Shaping a nanobody against a bacterial DUF91 protein

How does a binder cover nonpolar side chains when charged ones lie close by? Burying hydrocarbon is generally favorable, but stripping water from a charge is costly unless a partner takes its place. This site on a bacterial DUF91 domain-containing protein poses that problem, with tyrosines and aliphatic residues set among lysines and glutamates.

The target sequence is: MISSCNEVKTDKIISVSENRRTFRVNNSSSLSINKVEVDGCYISSGLKCDYLFEIIDKEIKQIFYVELKGKNIEHGIKQLEATIKYCLSVHKNIPKECYIVASRVPKSSTSSQKLKKEFKRKNNIQLFIDTKTKEIIV

The binder is a nanobody (VHH) that starts as: EVQLVESGGGLVQPGGSLRLSCTASGMKGGISVMGWYRQAPGNQRELAATILGKSLVKYADSVKGRFTISRDKNTVYLQMNSLKPEDTAVYYCHLIYFPSDDEDDEYWGQGTQVTVSS

Structure prediction before any mutation:
């Protein structure tokens, strides 16, 4: 089987999009970034997120786990948690952040804050939840 | 049920190369992390290399640049180059198998001896 599930890039802008939802990495320093398509390519079954990014500056310094989600944010959280669990042996002791980019987030900001707070309490990882587009700077 | 079959060990001179392989059978879907640990006499078993999928890898510092882990479906390979006497150990295939998102099981191979000696 030939895999094209990952690509190491140095582009200034690296993005992934599905159904009008975009996660974008601003890579102005041209770091090496391993973009991995987790869903549909790496893992044929089981709960998992869509993408992950390994940020490389001599060594892997940061991991971003990314879910592009329609509306079920709580299911997206389960997908991220499963992916973190699967990756533990390869990403142990590397700083991690999680992102959900959704078509719709809970109407109440209190609901979104509760989900982020619980995620941090359970996993010790910061979760970001945004609509439509999220850009981060590395 | 789940079985690991290892091959490839042996005796080699310093500077030589060996290639280990390990095939996992009995898995029905799910997710798996595969790799090798090694144990020299009198030491604890330690990670040599591990891989999830085709590109998510971790190496022990002691083997980085000399060993390469790769994987094709349920078979994992360890290419060991520039071998040193310090690499002498029993190498164990290691598998963490997730048949579903809330189950995981850990499996070990029988071990294969690698001896680096002049």
């Amino acid at each position: 089987m030939i895999s094209s599930c990952n690509e190491v890039k140095t582009d200034k802008i690296i993005s992934v999009s599905e159904n009008r939802r975009t996660f974008r990495v601003n890579n102005s320093s041209s770091l090496s970034i391993n973009k991995v398509e987790v869903d549909g390519c790496y893992i044929s079954s089981g709960l998992k997120c869509d993408y992950l990014f390994e940020i490389i500056d001599k060594e892997i310094k940061q991991i971003f786990y990314v879910e592009l989600k329609g509306k079920n944010i709580e299911h997206g959280i389960k997908q991220l948690e499963a992916t973190i669990k699967y990756c533990l042996s390869v990403h142990k002791n590397i700083p991690k952040e999680c992102y959900i980019v959704a078509s719709r987030v809970p109407k109440s900001s209190t609901s979104s804050q509760k989900l982020k707070k619980e995620f941090k309490r359970k996993n010790n990882i910061q979760l970001f939840i945004d609509t439509k587009t999220k850009e981060i700077i590395v | 049920e789940v079985q690991l079959v290892e091959s490839g060990g042996g005796l080699v001179q310093p500077g030589g190369s060996l290639r280990l392989s390990c095939t996992a059978s009995g898995m029905k879907g799910g997710i798996s992390v595969m790799g090798w640990y090694r144990q020299a006499p009198g030491n604890q078993r330690e990670l040599a290399a591990t891989i999830l999928g085709k590109s998510l890898v971790k190496y022990a510092d002691s083997v980085k640049g000399r060993f390469t882990i790769s994987r094709d479906k349920n078979t994992v390979y360890l290419q060991m180059n520039s071998l040193k006497p310090e690499d002498t150990a029993v190498y164990y295939c290691h598998l963490i198998y997730f048949p579903s998102d809330d189950e995981d099981d850990e499996y070990w191979g029988q071990g294969t001896q690698v001896t680096v000696s002049s």

Numbering runs sequentially along each chain, without an antibody scheme, and CDR1 to CDR3 are the nanobody's binding loops. Each step makes a mutation in the working design, the best so far, and is compared with it. Nothing here is measured: structures and binding outcomes are all computed.

With L52I in CDR2, the binder is expected to bind far less tightly. Its Leu52 rests against target Tyr86 and Cys87 and makes a backbone hydrogen bond to Tyr42. Isoleucine touches target Tyr42, Cys87 and Val90, but loses the hydrogen bond and the Tyr86 contact. The side chains are isomers, so the likely issue is shape: isoleucine branches closer to the backbone. Leucine stays.

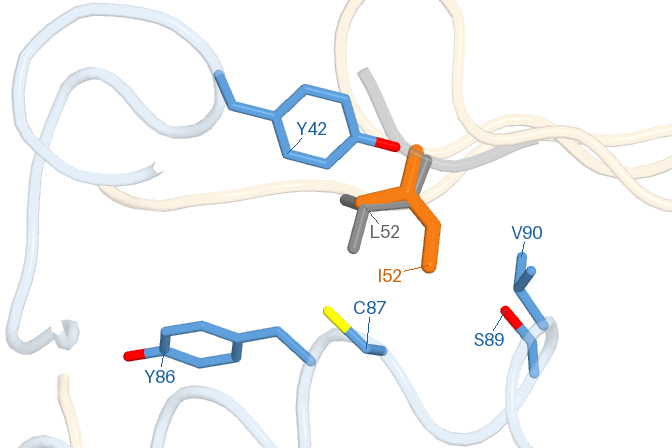
Binder mutation L52I is shown with the old side chain in gray, the new one in orange, and target residues including Tyr42, Tyr86 and Cys87 in blue. Dashes in these pictures mark polar contacts in a single prediction; the discussion ignores those that don't recur across predictions.

G30S in CDR1 is worth a look, because it is predicted to impair binding severely. Binder Gly30 only grazes target Ser45, yet with serine the binder has no reliable modelled placement. Lost contact hardly explains this. Perhaps the loop needs a backbone conformation that glycine adopts more easily. The mutation is dropped.

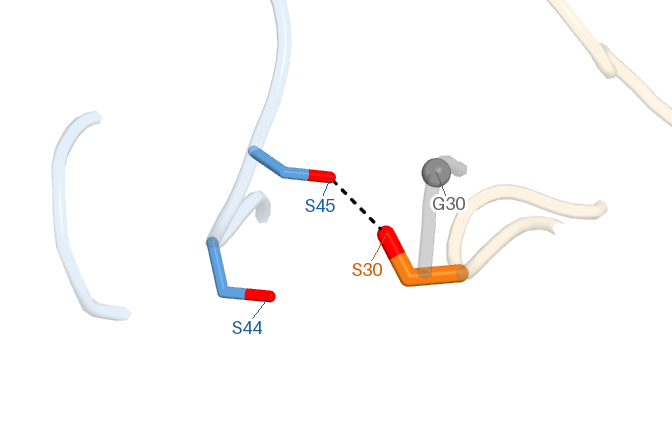
Binder mutation G30S is shown beside target Ser44 and Ser45.

Carrying D101A in CDR3, the binder is predicted to bind better than the working design. Aspartate lies against target Leu47, and alanine keeps that contact while adding a backbone hydrogen bond to target Lys85. Removing a carboxylate from beside a leucine plausibly lowers the cost of shedding water, and the new bond may help too. D101A enters the working design.

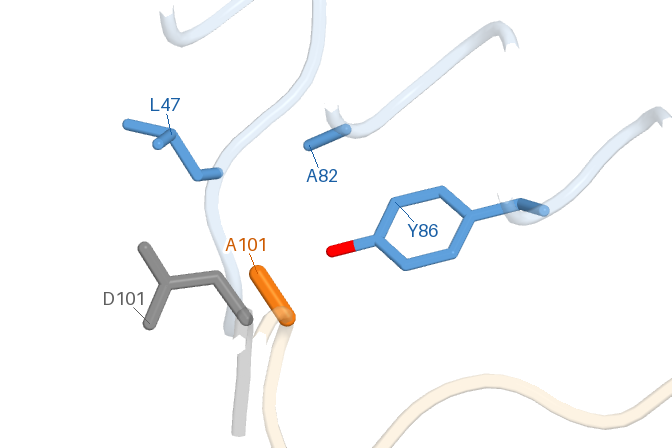
Binder mutation D101A is shown with target Leu47, Ala82 and Tyr86.

With K54L in CDR2, binding is expected to weaken. Binder Lys54 has no persistent target contact in the current model, and leucine merely brushes target Tyr42. These contacts do not explain the loss, though an exposed position may simply suit a charged side chain better. Lysine is retained.

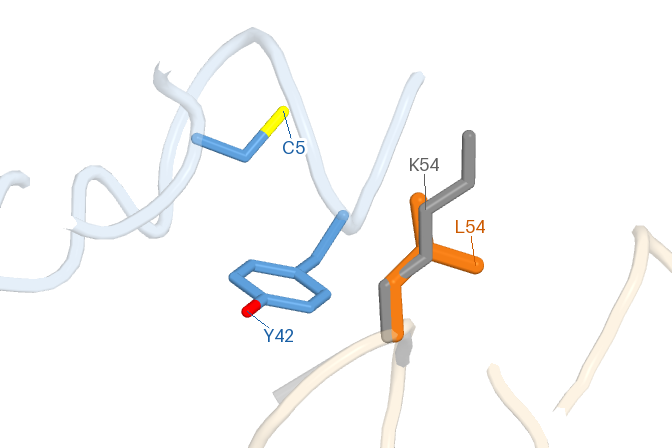
Binder mutation K54L is shown near target Cys5 and Tyr42.

The CDR2 mutation T50Y impairs predicted binding. Binder Thr50 sits just within reach of Ser89 and Val90 on a target helix, whereas tyrosine presses against Ser89 and leaves Val90. A closer contact need not be a better one, and the ring may be too bulky here. Threonine stays.

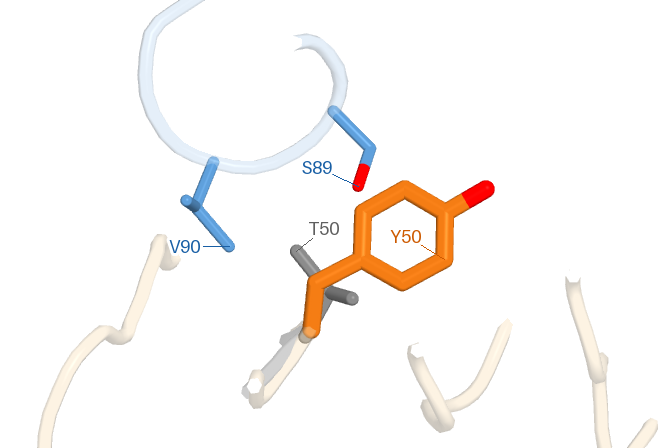
Binder mutation T50Y is shown with target Ser89 and Val90.

Carrying D104N in CDR3, the binder is predicted to bind much like the working design. Aspartate forms a salt bridge with target Lys85, while the neutral asparagine finds no lasting partner. The bridge therefore seems to add little, as often happens when water competes for both charges. With no clear gain, binder Asp104 remains.

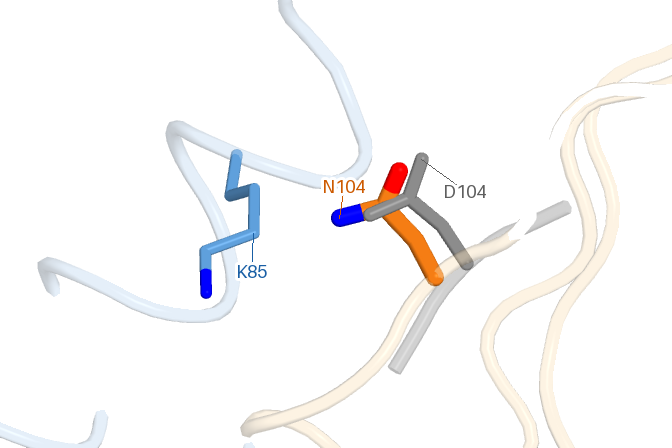
Binder mutation D104N is shown with target Lys85.

With I31Y in CDR1, the binder is expected to hold the target far less tightly. Its Ile31 nestles against target Tyr86, and after the mutation the complex cannot be modelled with confidence. There are no trustworthy new contacts to read, but a long ring with a polar tip may not fit where a compact hydrocarbon does. Isoleucine is kept.

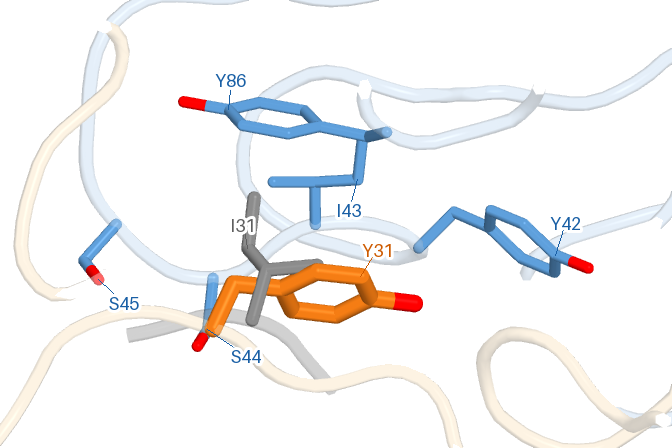
Binder mutation I31Y is shown among target residues including Tyr42, Ile43 and Tyr86.

A101W in CDR3 deserves attention because it leaves predicted binding about where it is. Tryptophan keeps alanine's contact with target Leu47 and reaches Tyr86, but gives up the backbone hydrogen bond to target Lys85. Gain and loss may cancel. That such different sizes fare alike suggests that the earlier benefit here comes largely from removing aspartate. The working design keeps alanine.

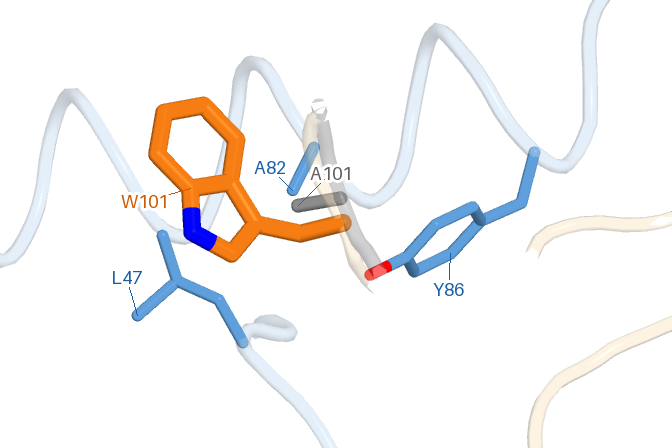
Binder mutation A101W is shown with target Leu47, Ala82 and Tyr86.

Carrying L52W in CDR2, the binder is computed to bind far worse than the working design. Like leucine, tryptophan meets target Tyr86 and Cys87, and it also spreads onto Tyr42 and Ile43. The wider footprint probably comes at the price of crowding, which again points to a need for a particular shape. The mutation is set aside.

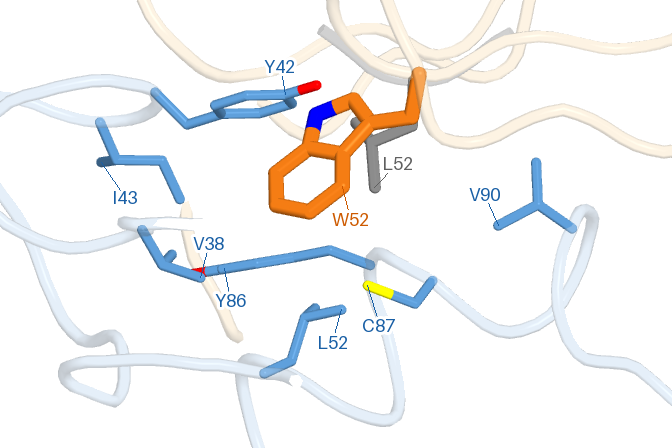
Binder mutation L52W is shown among target residues including Tyr42, Ile43, Tyr86 and Cys87.

With L52I, now tried alongside D101A, the binder is again expected to bind far less tightly. Isoleucine touches target Tyr42, Cys87 and Val90, and this time has a backbone hydrogen bond to Tyr42, while binder Leu56 gains contact with target Val90. Both isoleucine steps lose target Tyr86, but tryptophan keeps it and also fares badly, so overall fit is the likelier explanation. Leucine remains.

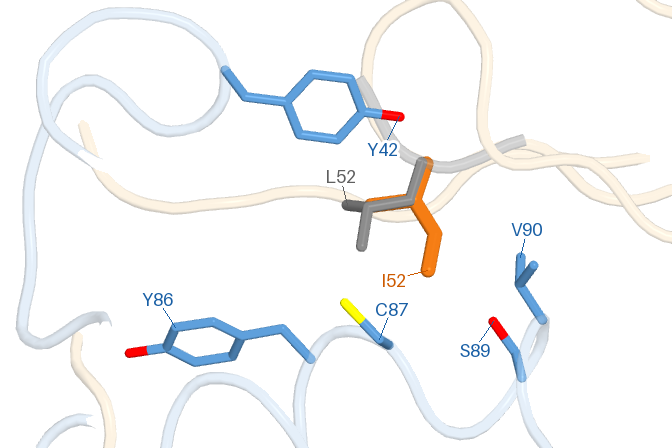
Binder mutation L52I is shown with target residues including Tyr42, Tyr86, Cys87 and Val90.

S55F in CDR2 hardly moves predicted binding. Binder Ser55 skims target Asn6 and Asn34, whereas phenylalanine lies against Cys5, Asn6 and Tyr42 and makes a backbone hydrogen bond to that tyrosine. There appears to be room for a ring, but covering this partly polar patch may earn little. Serine is retained.

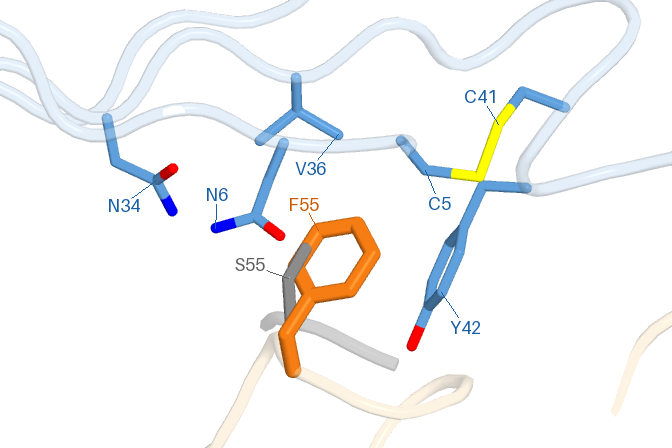
Binder mutation S55F is shown with target residues including Cys5, Asn6, Asn34 and Tyr42.

Carrying F98I in CDR3, the binder is predicted to bind much worse than the working design. Its Phe98 lies against target Lys85 and Tyr86, while the isoleucine variant yields no dependable binding arrangement. A flat aromatic ring can cover both a lysine's hydrocarbon stem and a neighboring tyrosine, which a shorter, branched side chain presumably cannot. Phenylalanine stays.

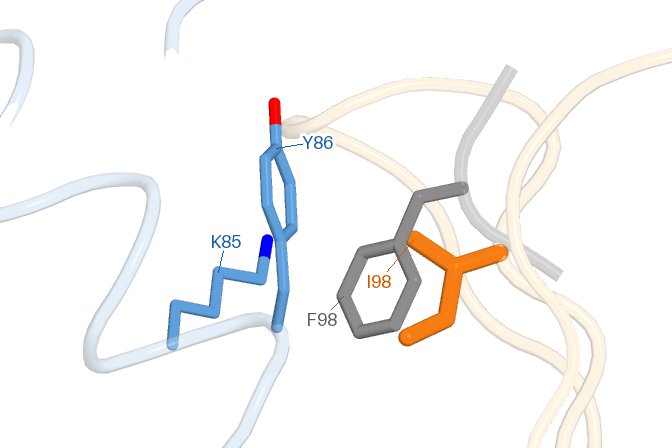
Binder mutation F98I is shown with target Lys85 and Tyr86.

With L56F in CDR2, much weaker binding is expected. Binder Leu56 sits on the target's strand residues Leu52 and Glu54. Phenylalanine keeps Glu54 but leaves the target's Leu52, meeting target Tyr42, Val90 and His91 instead. The ring may be unable to occupy leucine's seat, and its new contacts do not appear to compensate. The mutation is dropped.

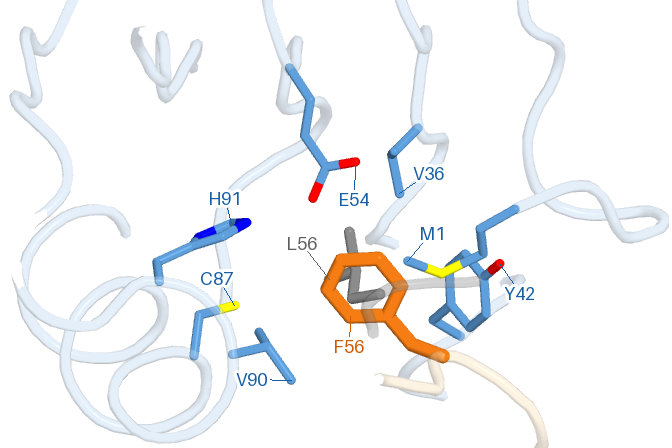
Binder mutation L56F is shown among target residues including Tyr42, Glu54, Val90 and His91.

V57L, also in CDR2, makes no clear difference to predicted binding. Valine and leucine both make only glancing contact with target Val90, so the extra carbon apparently buries little. The working design keeps Val57.

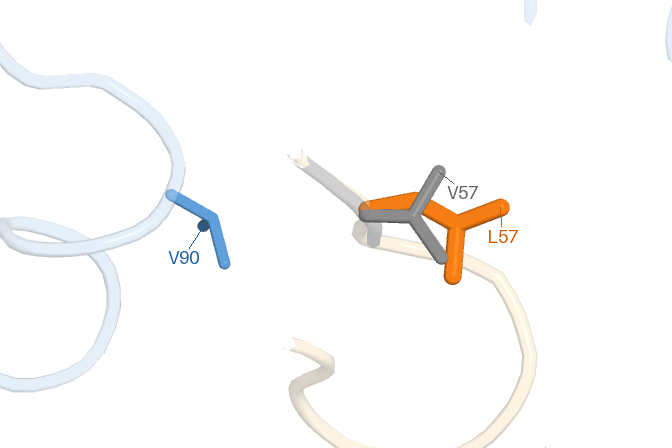
Binder mutation V57L is shown near target Val90.

Carrying K58R in CDR2, the binder is predicted to bind better than the working design. Lysine rests on target Val90. Arginine keeps that contact, extends to target Lys92 and donates a hydrogen bond to the backbone of target Ser89, while binder Leu52 also gains contact with Val90. The charge is unchanged, so the benefit probably comes from the reach and hydrogen-bonding geometry of arginine's flat guanidinium group. K58R joins D101A in the working design.

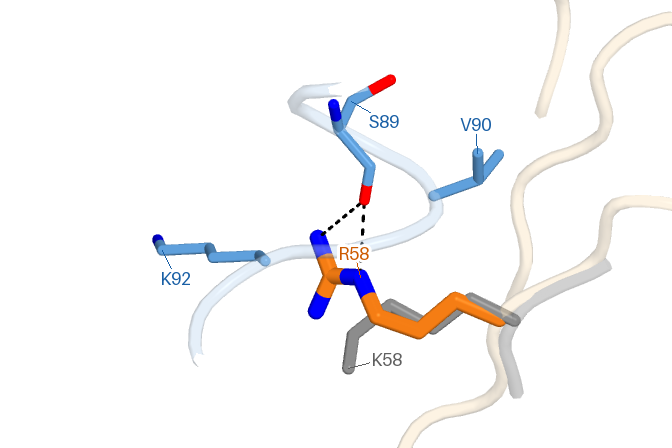
Binder mutation K58R is shown with target Ser89, Val90 and Lys92.

R58D is instructive because it sharply impairs predicted binding. Aspartate loses arginine's hydrogen bond and its contact with target Lys92, and scarcely reaches Ser89 and Val90. Binder Leu56 also comes away from target Glu54. A short carboxylate cannot donate a hydrogen bond to a backbone carbonyl, so both length and chemistry probably count against it. Arginine stays.

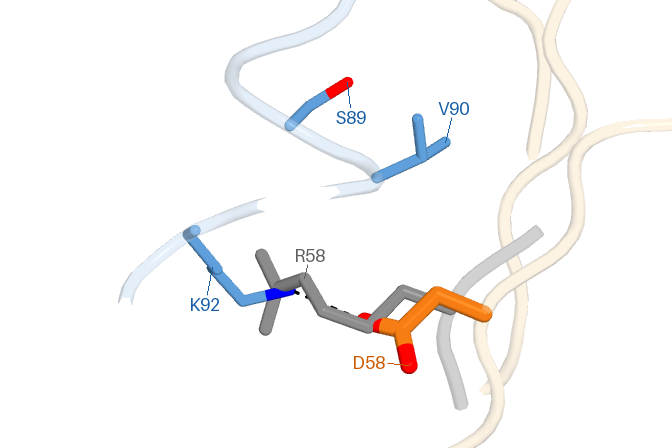
Binder mutation R58D is shown with target Ser89, Val90 and Lys92.

The best design overall carries D101A and K58R. Its interface is modelled with confidence, and it is predicted to bind far better than the starting nanobody.

Its sequence is: EVQLVESGGGLVQPGGSLRLSCTASGMKGGISVMGWYRQAPGNQRELAATILGKSLVRYADSVKGRFTISRDKNTVYLQMNSLKPEDTAVYYCHLIYFPSADEDDEYWGQGTQVTVSS

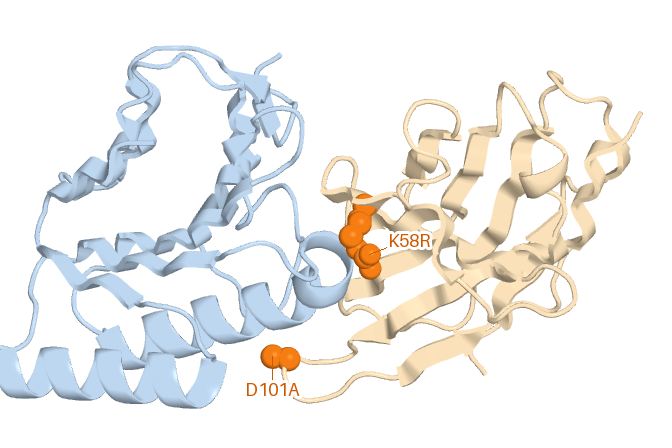
The whole final complex is shown with the target in pale blue, the binder in pale orange, and the side chains changed by D101A and K58R as orange spheres.

The predictions favor a binder that fits closely around target Tyr86, using a compact aliphatic Ile31, a leucine at position 52 and an aromatic Phe98. Binder Leu56 covers the target's Leu52 and Glu54, while CDR2 makes backbone hydrogen bonds to target Tyr42. Around this core, the models prefer arginine at binder position 58, long enough to reach the backbone of target Ser89, and an uncharged residue at position 101 beside target Leu47. They also favor keeping binder Gly30, Thr50 and Lys54, despite their modest contacts.

Binder positions 55, 57 and 104 tolerate the mutations tried, without predicted gain. In the final model, framework Lys64 forms a salt bridge with target Glu59 and binder Asp61 lies near that same negative charge, but no step tests either. The changes to avoid, on these predictions, are larger rings at binder positions 31, 50, 52 and 56, isoleucine at 52 or 98, and aspartate at 58 or 101. Across this site, matching shape appears to count for more than adding hydrophobic bulk.